Residue substitutions at the interface between an antibody Fv and a helicase associated domain

The site considered here sets two chemical demands side by side. Most of it is a helical surface rich in leucine and alanine, which calls for close-fitting nonpolar side chains. At its edges lie basic lysine and arginine and acidic glutamate and aspartate, which call for charge or hydrogen bonding. A binder must fill the greasy centre without placing the wrong charge at the rim.

The target is a helicase associated domain-containing protein from Streptomyces, and the binder is an antibody Fv, with heavy (H:) and light (L:) variable domains. Every structure is modelled and every reported effect rests on a score that a structure prediction model gives the interface; nothing is measured, and whether any design binds is unknown.

Target sequence: MRGAEAFTRGLAALAQYIKRERTVVPRQHTEQITVDGQDHDVRPGVWVSNQKNRRDKLNEQQLAQLAALGLDWA

Starting design: VH: EVQLVESGGGLVQPDGSLRLSCAVSGYSFGGNKHSNWIRQTPGKGLEWVASVLASGLIFYNPSVKGRITISRDGSKNTFYLQMNSLRAEDTAVYYCAKPGWLGGFPNSNVWGQGTLVTVSS VL: DIQLTQSPSSLSASVGDRVTITCRASKSNSPLQPFFTNWYQQKPGRAPKLLIYAADDLKSGVPSRFSGSGSGTHFTLTISSLQPEDFATYYCQQAFLPPPTFGQGTKVEIK

Modelled complex:
């Protein structure tokens, strides 16, 4: 449950960056996102690496959402 | 320009099988290996069928899972939709399509012309 | 599954009119949903053509009279000044939750 919220924040931060910058996010970049009126600082590049390393534990919905942003790993 | 040409449609009996092809041609940096299949009927409108990604990940609409198989042949720049146990509700125009940036799977940026599949008794 | 309901189902308009089409998702109020909301245009006998992705981004080559907006479960497509080539059927699509789904379409006809 809390992992689902963290996944949503990471994916939202990544999507926001890509939509604005139209390019691969630098690993050290910090992106601010607002969820439920609360600001969060996320490093989407680090977050992507973490998802790739744990991709065998992602469910079908999470895999589909990552793929929709151009992220798909064998 | 990237172009998609569907083929293999036609008239088929219920419980029959049909294989649709999507030939990809034209210039494209990075060799887009993602493909979507979408079908359209006057009654149901547009319906996503299946997707295959560059990684080899495959997703199916639950409505067709078990009866329809998506695949690709990279040596021929061709994607396939194998359709088995066909039913009347599978009658539709079938499109293949490729995603764009940020609008990736299952967003469809470039579409083929479509191929008609008619399932009749 | 997320069902998308478009309003209106059809409309008649004159060249130069401002046209607004709405798309309502049956569920999910997520900050992700706009990023996975798209709009297509389809003319008779042709495949759909992507107009807008990620709720409000115009695909390259799409005229600036087209715009998108929305969040939560409500999204809109606006044509600020309808042109003769804009008479078509318009579809919204969600790709936020599998399976991806399309709205039922809105037919825009010349008056």
């Amino acid at each position: 449950m809390r992992g689902a919220e963290a996944f949503t924040r990471g994916l939202a931060a990544l999507a926001q960056y890509i939509k604005r910058e139209r390019t691969v996010v630098p690993r050290q970049h910090t992106e601010q996102i607002t969820v439920d009126g609360q600001d969060h600082d996320v490093r989407p590049g680090v977050w992507v690496s973490n998802q790739k390393n744990r991709r065998d534990k992602l469910n079908e919905q999470q895999l589909a959402q990552l793929a929709a942003l151009g992220l798909d790993w064998a | 320009e990237v172009q998609l040409v569907e083929s293999g449609g036609g008239l088929v009996q219920p419980d029959g099988s049909l294989r649709l092809s999507c030939a990809v041609s034209g210039y494209s940096f990075g060799g887009n290996k993602h493909s979507n299949w979408i079908r359209q009927t006057p009654g149901k409108g547009l319906e996503w069928v299946a997707s295959v990604l560059a990684s080899g990940l495959i997703f199916y609409n639950p409505s067709v899972k078990g009866r329809i198989t998506i695949s690709r042949d990279g040596s021929k720049n061709t994607f396939y939709l194998q359709m088995n146990s066909l039913r009347a509700e599978d009658t539709a125009v079938y499109y293949c399509a490729k995603p764009g940036w940020l609008g990736g799977f299952p967003n469809s940026n470039v579409w083929g012309q479509g191929t008609l599949v008619t399932v009749s008794s | 599954d997320i069902q998308l309901t478009q309003s209106p189902s059809s409309l008649s308009a004159s060249v130069g009119d401002r046209v607004t089409i709405t798309c309502r998702a049956s569920k999910s109020n997520s900050p992700l949903q706009p990023f996975f909301t798209n709009w297509y245009q389809q003319k008779p006998g042709r495949a759909p053509k992507l107009l807008i992705y990620a709720a409000d981004d115009l695909k390259s080559g799409v005229p600036s009279r087209f715009s998108g907006s929305g969040s939560g479960t409500h999204f809109t497509l606006t044509i600020s000044s309808l042109q003769p080539e804009d008479f078509a059927t318009y579809y919204c699509q969600q790709a936020f939750l599998p399976p991806p789904t399309f709205g039922q379409g809105t037919k825009v006809e010349i008056k």

Residues are numbered sequentially along each chain. In the starting model, L:Phe36, in the first light-chain loop (CDR-L1), lies against target Leu11, Gln65, Ala68 and Leu69, while neighbouring L:Phe35 covers target Ala15, Gln16 and Lys19. L:Asp56 and L:Asp57 in CDR-L2 form salt bridges with target Lys19, and L:Asp57 also reaches target Arg22. Across the site, H:Ser55 in CDR-H2 hydrogen-bonds to target Asp72. This design is the first lead.

1. The first candidate places valine in place of L:Phe36, in CDR-L1. It underperforms the current lead in silico, and the lead stands. Phenylalanine touches target Leu11, Gln65, Ala68 and Leu69; valine keeps no steady contact with the target, and L:Leu32 also loses target Thr8. Valine is probably too small to fill the space the aromatic ring occupies.

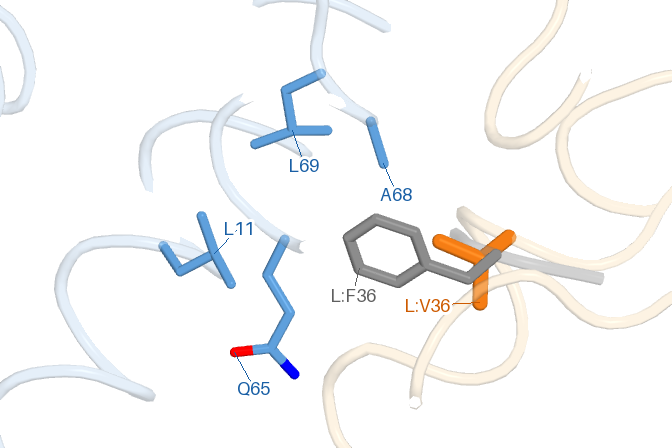
Valine in place of L:Phe36 (orange; old side chain gray), with target Leu11, Gln65, Ala68 and Leu69 in blue. In every panel, a dashed line is a polar contact in that particular model; the text goes by what most predictions agree on, which may be fewer bonds.

2. Lysine in place of H:Ser55, in CDR-H2, is predicted to be neutral, so serine is kept. Serine's hydrogen bonds to target Asp72 disappear, and lysine rests against target Trp73 and Ala74 instead. The new contacts may offset the lost ones.

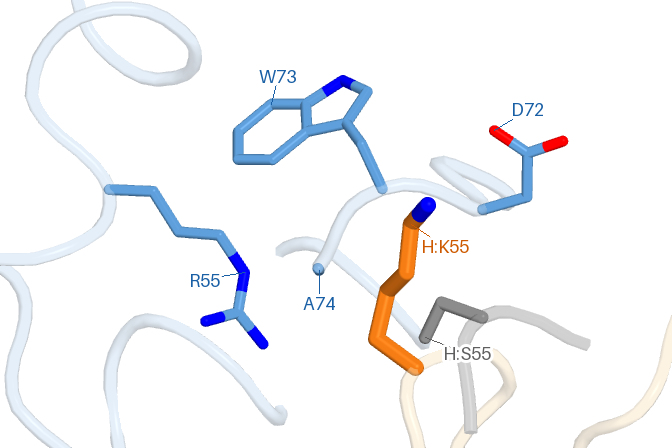
Lysine in place of H:Ser55, shown with target Arg55, Asp72, Trp73 and Ala74.

3. This candidate carries two CDR-L1 substitutions, lysine in place of L:Phe35 and tryptophan in place of L:Phe36. Together they are predicted to weaken binding by a large margin, and neither is carried forward. Lys35 touches only target Lys19, where Phe35 also covered Ala15 and Gln16. Trp36 holds target Leu69 and gains Ala15 but gives up Leu11, Gln65 and Ala68. Setting lysine beside a target lysine is probably unfavourable, though the pair cannot be separated.

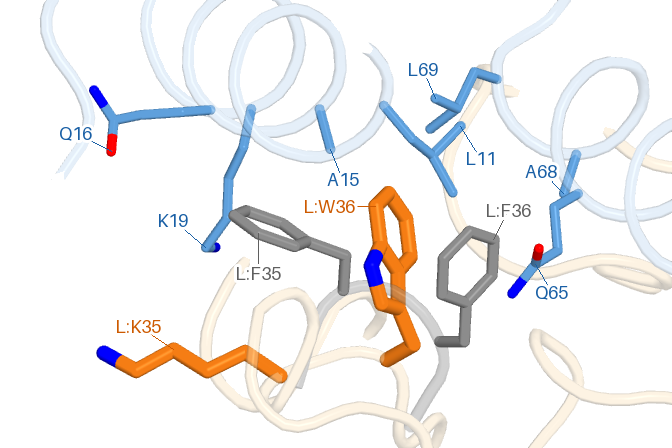
Lysine in place of L:Phe35 and tryptophan in place of L:Phe36, with target Leu11, Ala15, Gln16, Lys19, Gln65, Ala68 and Leu69.

4. Isoleucine in place of H:Leu53 (CDR-H2) is combined with alanine in place of L:Leu32 (CDR-L1). Computed binding neither rises nor falls appreciably, and the lead is unchanged. Ile53 moves from target Asp72 to Ala67; Ala32 keeps Leu11 and Ala12 but loses Thr8. Both replacements stay nonpolar, which may be why the pair is tolerated, and H:Ser55 gains a hydrogen bond to the backbone of target Ala74.

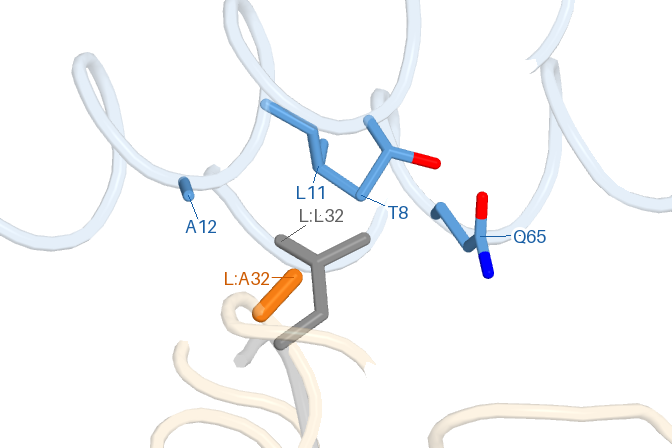
Alanine in place of L:Leu32, with target Thr8, Leu11, Ala12 and Gln65.

5. Next come isoleucine in place of H:Gly103, in CDR-H3, and tyrosine in place of L:Asp56, in CDR-L2. The combination is predicted to be deleterious and is set aside. Ile103 gains target Ile18, which glycine did not steadily touch. Tyr56, however, loses the salt bridge to target Lys19 and makes only slight contact there, while L:Asp57 loses its bridge to target Arg22. The missing negative charge may outweigh the added nonpolar contact, but the test does not isolate either substitution.

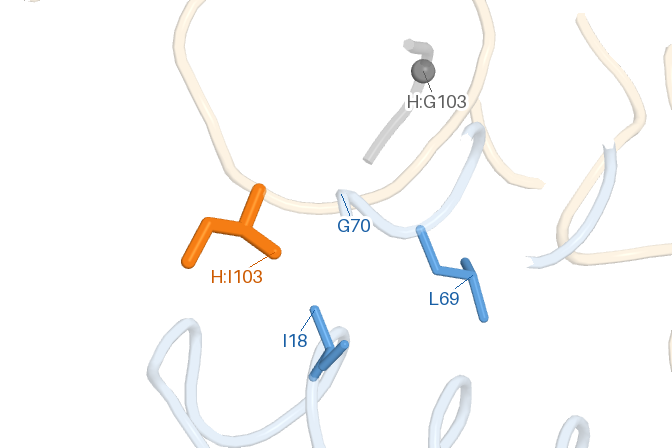
Isoleucine in place of H:Gly103, with the old binder laid onto the new pose and target Ile18, Leu69 and Gly70 drawn.

6. Leucine in place of H:Ser55 is paired with glutamate in place of L:Asp56. The candidate falls far below the current lead in silico, and both residues revert. Leu55 loses the hydrogen bonds to target Asp72 and lies against Arg55 and Trp73. Glu56 preserves the salt bridge to target Lys19, yet L:Asp57 loses Arg22. A nonpolar side chain may suit the charged surroundings of position 55 poorly; the share of each substitution remains unknown.

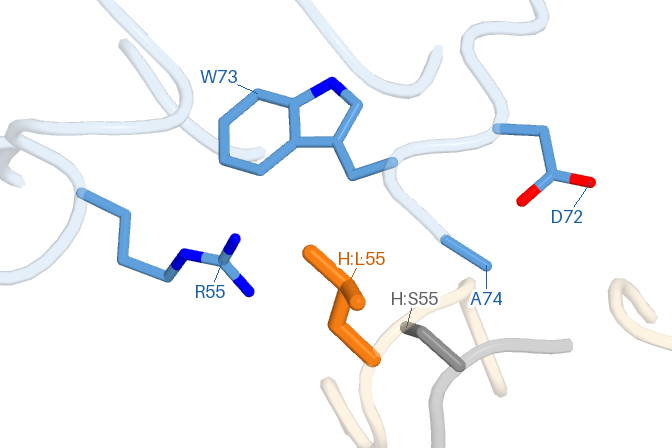
Leucine in place of H:Ser55, with target Arg55, Asp72, Trp73 and Ala74.

7. With phenylalanine in place of H:Leu102, in CDR-H3, the predicted effect is neutral, and leucine stays. Leucine touches target Ile18; phenylalanine keeps that contact and adds Lys19 and Leu69. Both side chains are nonpolar, and the wider contact brings no clear computed advantage.

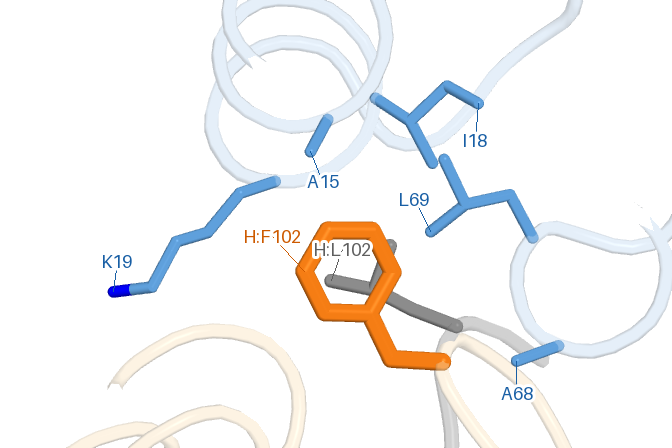
Phenylalanine in place of H:Leu102, with target Ala15, Ile18, Lys19, Ala68 and Leu69.

8. Leucine in place of L:Pro98, in CDR-L3, outperforms the current lead in silico. The substitution is carried forward, and this candidate becomes the lead. Proline touches only target Gln61, whereas leucine also reaches Glu60 and Ala64, and its backbone hydrogen-bonds to Gln61. The broader nonpolar contact probably contributes, even though L:Phe36 loses target Gln65.

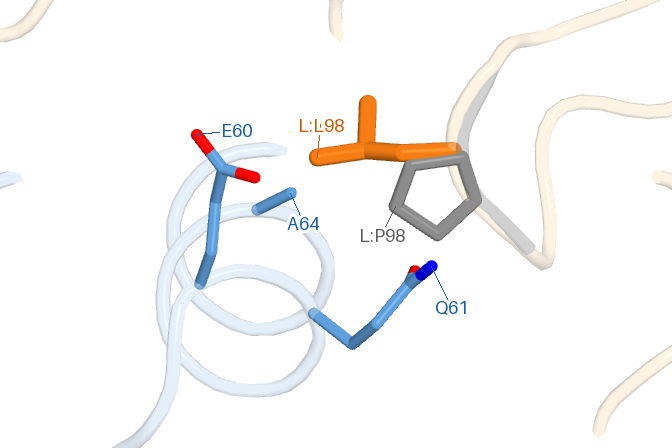
Leucine in place of L:Pro98, with target Glu60, Gln61 and Ala64.

9. Tested on the new lead, tyrosine in place of H:Leu53 is predicted to be neutral, and leucine is retained. Tyrosine keeps target Asp72 and adds Ala67. Elsewhere, L:Phe36 regains target Gln65, but H:Phe105 loses Ala64 and the backbone of L:Ala54 loses its hydrogen bond to Lys19. These gains and losses may cancel.

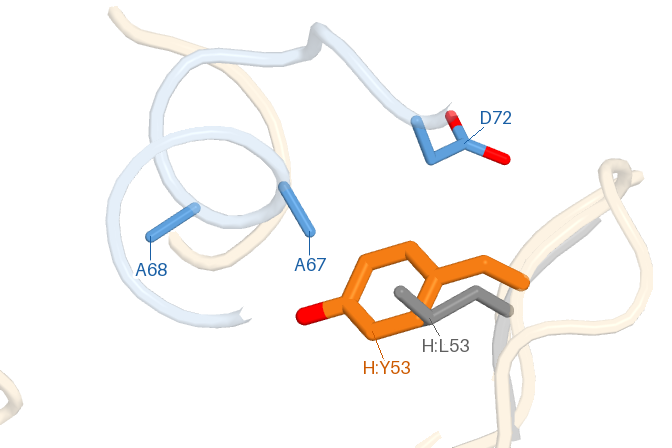
Tyrosine in place of H:Leu53, with target Ala67, Ala68 and Asp72.

10. The next candidate has lysine in place of L:Tyr53, a framework residue beside CDR-L2. Computed binding stays level, and tyrosine remains. The hydrogen bond to target Arg22 is replaced by a positive charge near another positive charge, and L:Asp57 loses its salt bridge to target Lys19. Contacts gained elsewhere, including L:Phe36 with target Leu11 and Gln65, may compensate.

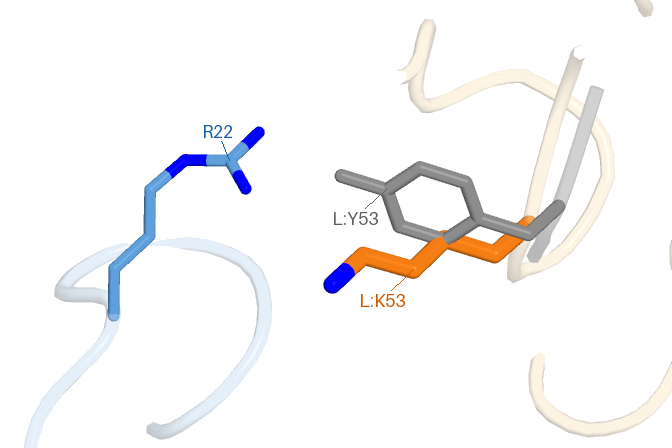
Lysine in place of L:Tyr53, with target Arg22.

11. Lysine in place of H:Gly104 (CDR-H3) is tried with threonine in place of L:Gln33 (CDR-L1). The pair is predicted to strengthen binding, and both substitutions enter the new lead, alongside L:Leu98. Neither new residue has a steady target contact. Instead, H:His34 and H:Leu53 now rest on target Ala67 and H:Ala54 on Asp72, while H:Ser55 gives up earlier hydrogen bonds to Asp72 and keeps one between backbones. The contacts do not clearly explain the gain, nor show which substitution matters.

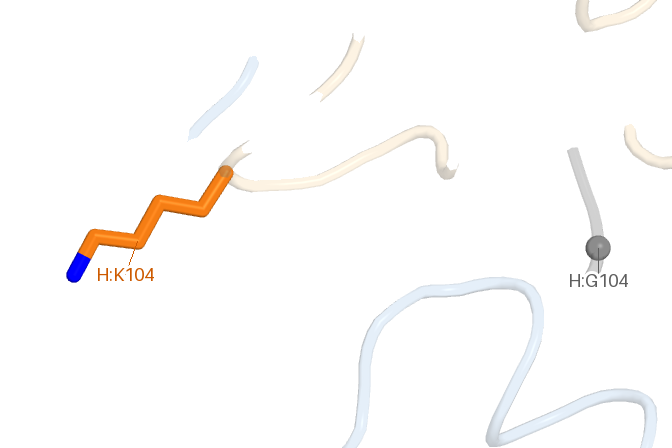
Lysine in place of H:Gly104, with the old binder laid onto the new pose; no target residue is close enough to be drawn.

12. Glycine in place of L:Leu97, in CDR-L3, is predicted to be deleterious, and leucine is kept. Leucine lies against target Gln61; glycine, having no side chain, makes only marginal contact there. L:Phe96 also loses its side-chain contact with target Gln65, and L:Leu98 its backbone hydrogen bond to Gln61. Lost side-chain bulk is a likely cause.

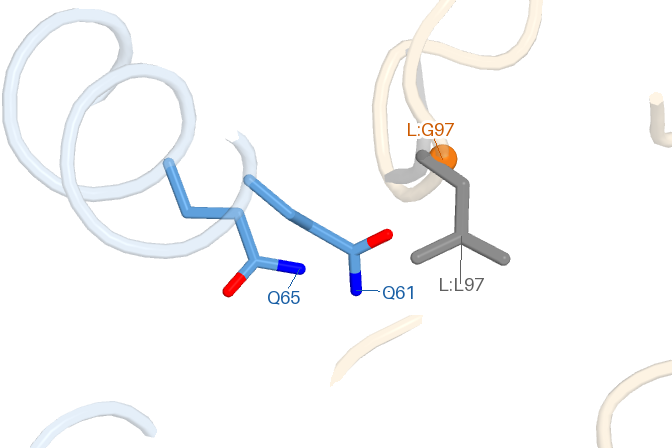
Glycine in place of L:Leu97, with target Gln61 and Gln65.

13. Leucine in place of H:Phe59, at the end of CDR-H2, leaves computed binding essentially unchanged, so the lead holds. Phenylalanine touches target Glu60 and Ala64; leucine keeps only Glu60. Leucine is still nonpolar, and new contacts from H:Trp101 and H:Leu102 to target Ala68 may make up the difference.

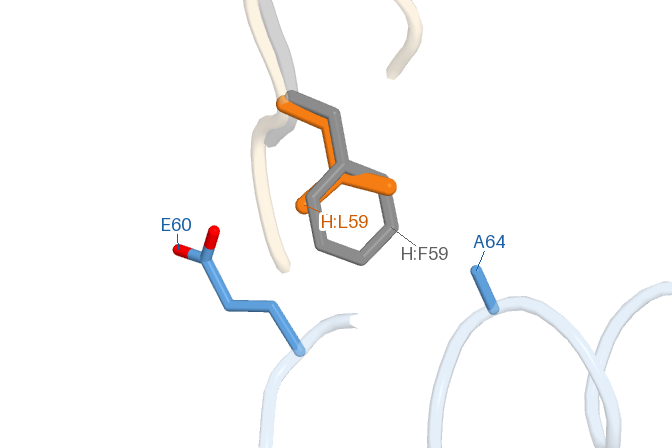
Leucine in place of H:Phe59, with target Glu60 and Ala64.

14. Here glutamate stands in place of H:Leu57, in CDR-H2, and leucine in place of L:Phe96, in CDR-L3. The pair underperforms the current lead in silico and is not adopted. Glu57 retains target Leu63 and adds a salt bridge to Arg55; Leu96 keeps both the side-chain contact and the backbone hydrogen bond to Gln65. The listed contacts therefore leave the loss unexplained.

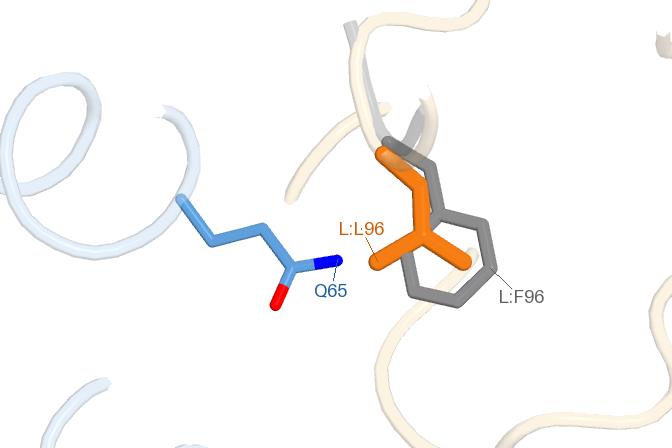
Leucine in place of L:Phe96, with target Gln65.

15. Lysine in place of H:Phe59 and tyrosine in place of L:Phe96 are predicted, as a pair, to be neutral; the lead is unaltered. Lys59 keeps target Glu60 but loses Ala64, while Tyr96 preserves both interactions with Gln65. Lysine's charge is opposite to that of Glu60, which may help the exchange to be tolerated.

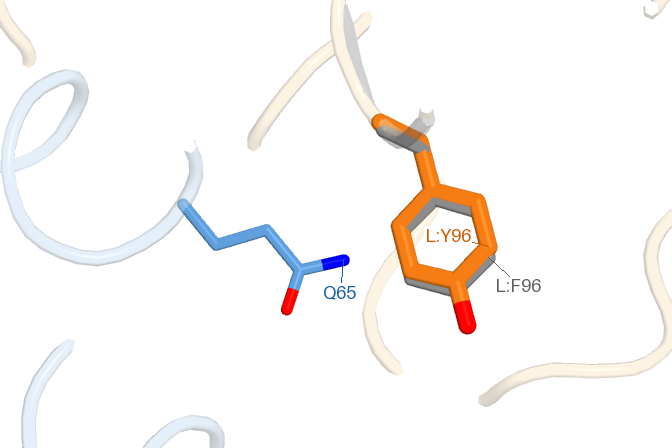
Tyrosine in place of L:Phe96, with target Gln65.

16. Asparagine in place of H:Gly103 has no appreciable predicted effect, and glycine remains. Glycine only grazes target Ile18 and Arg22; asparagine is equally marginal against Ile18, Leu69 and Gly70. With so little contact on either side, a small effect is unsurprising.

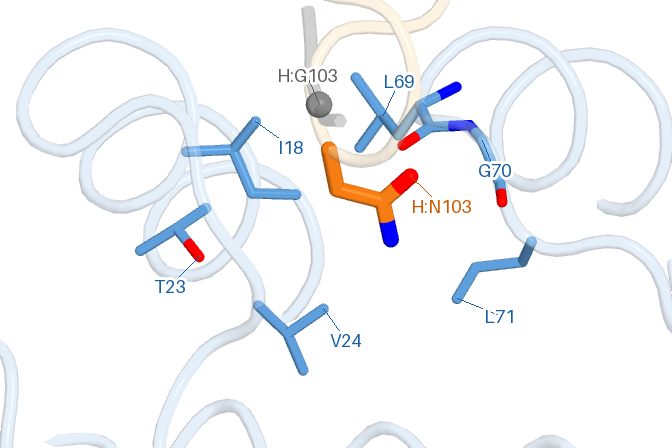
Asparagine in place of H:Gly103, with target Ile18, Thr23, Val24, Leu69, Gly70 and Leu71.

17. The last candidate combines glutamine in place of L:Leu32 with threonine in place of L:Asp57. Computed binding goes down sharply, and both are rejected. Gln32 keeps leucine's contacts with target Thr8, Leu11 and Ala12, and its side chain hydrogen-bonds to the Thr8 backbone. Thr57 loses the salt bridges to target Lys19 and Arg22. Removing that negative charge is a plausible cause, but the pairing leaves it unproven.

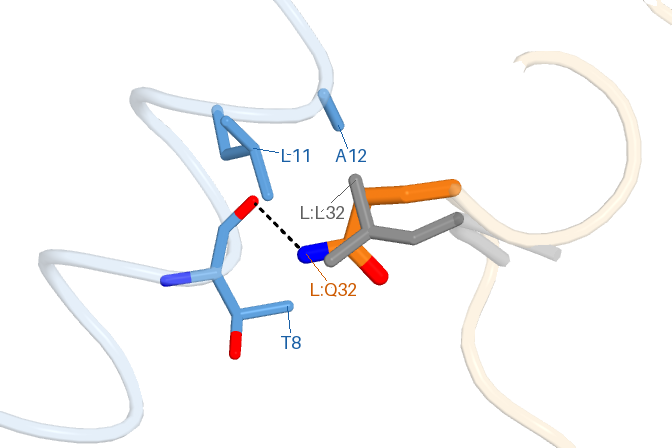
Glutamine in place of L:Leu32, with target Thr8, Leu11 and Ala12.

The best design overall is therefore the lead from candidate 11, with leucine at L:98, lysine at H:104 and threonine at L:33. It is predicted to bind far better than the starting design.

Final design: VH: EVQLVESGGGLVQPDGSLRLSCAVSGYSFGGNKHSNWIRQTPGKGLEWVASVLASGLIFYNPSVKGRITISRDGSKNTFYLQMNSLRAEDTAVYYCAKPGWLGKFPNSNVWGQGTLVTVSS VL: DIQLTQSPSSLSASVGDRVTITCRASKSNSPLTPFFTNWYQQKPGRAPKLLIYAADDLKSGVPSRFSGSGSGTHFTLTISSLQPEDFATYYCQQAFLLPPTFGQGTKVEIK

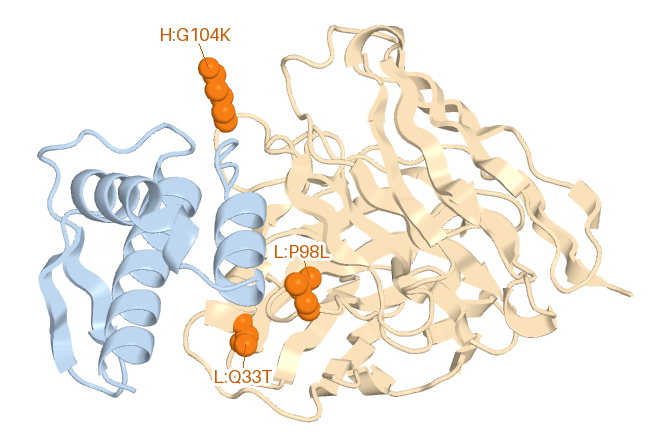
The whole final complex, target pale blue and binder pale orange, with side chains that differ from the start as orange spheres.

What the predictions favor is a binder that fills the nonpolar surface and respects the charged rim. The clearest evidence comes from substitutions tested alone. L:36 favors phenylalanine against target Leu11, Gln65, Ala68 and Leu69, and valine is too little there. Leucine is favored at L:98, over proline, and at L:97, over glycine, where both lie along the helix bearing Gln61.

Beside target Lys19 and Arg22, acidic residues at L:56 and L:57 look valuable. Replacing either with an uncharged residue accompanies a predicted loss, but always alongside another substitution. An aromatic residue at L:35 also seems preferable to lysine, with the same reservation.

Other positions are more permissive. H:53 tolerates tyrosine alone and isoleucine in a pair; H:59 tolerates leucine alone and lysine in a pair; H:102 accepts phenylalanine, H:103 asparagine and L:53 lysine. At H:55, lysine is tolerated, while leucine appears only in a strongly unfavourable pair. The benefit of H:Lys104 with L:Thr33 belongs to the pair until each is tested alone.

The things to avoid are shrinking the side chains that cover the helices, removing negative charge near Lys19 and Arg22, and assuming that an extra contact must improve predicted binding.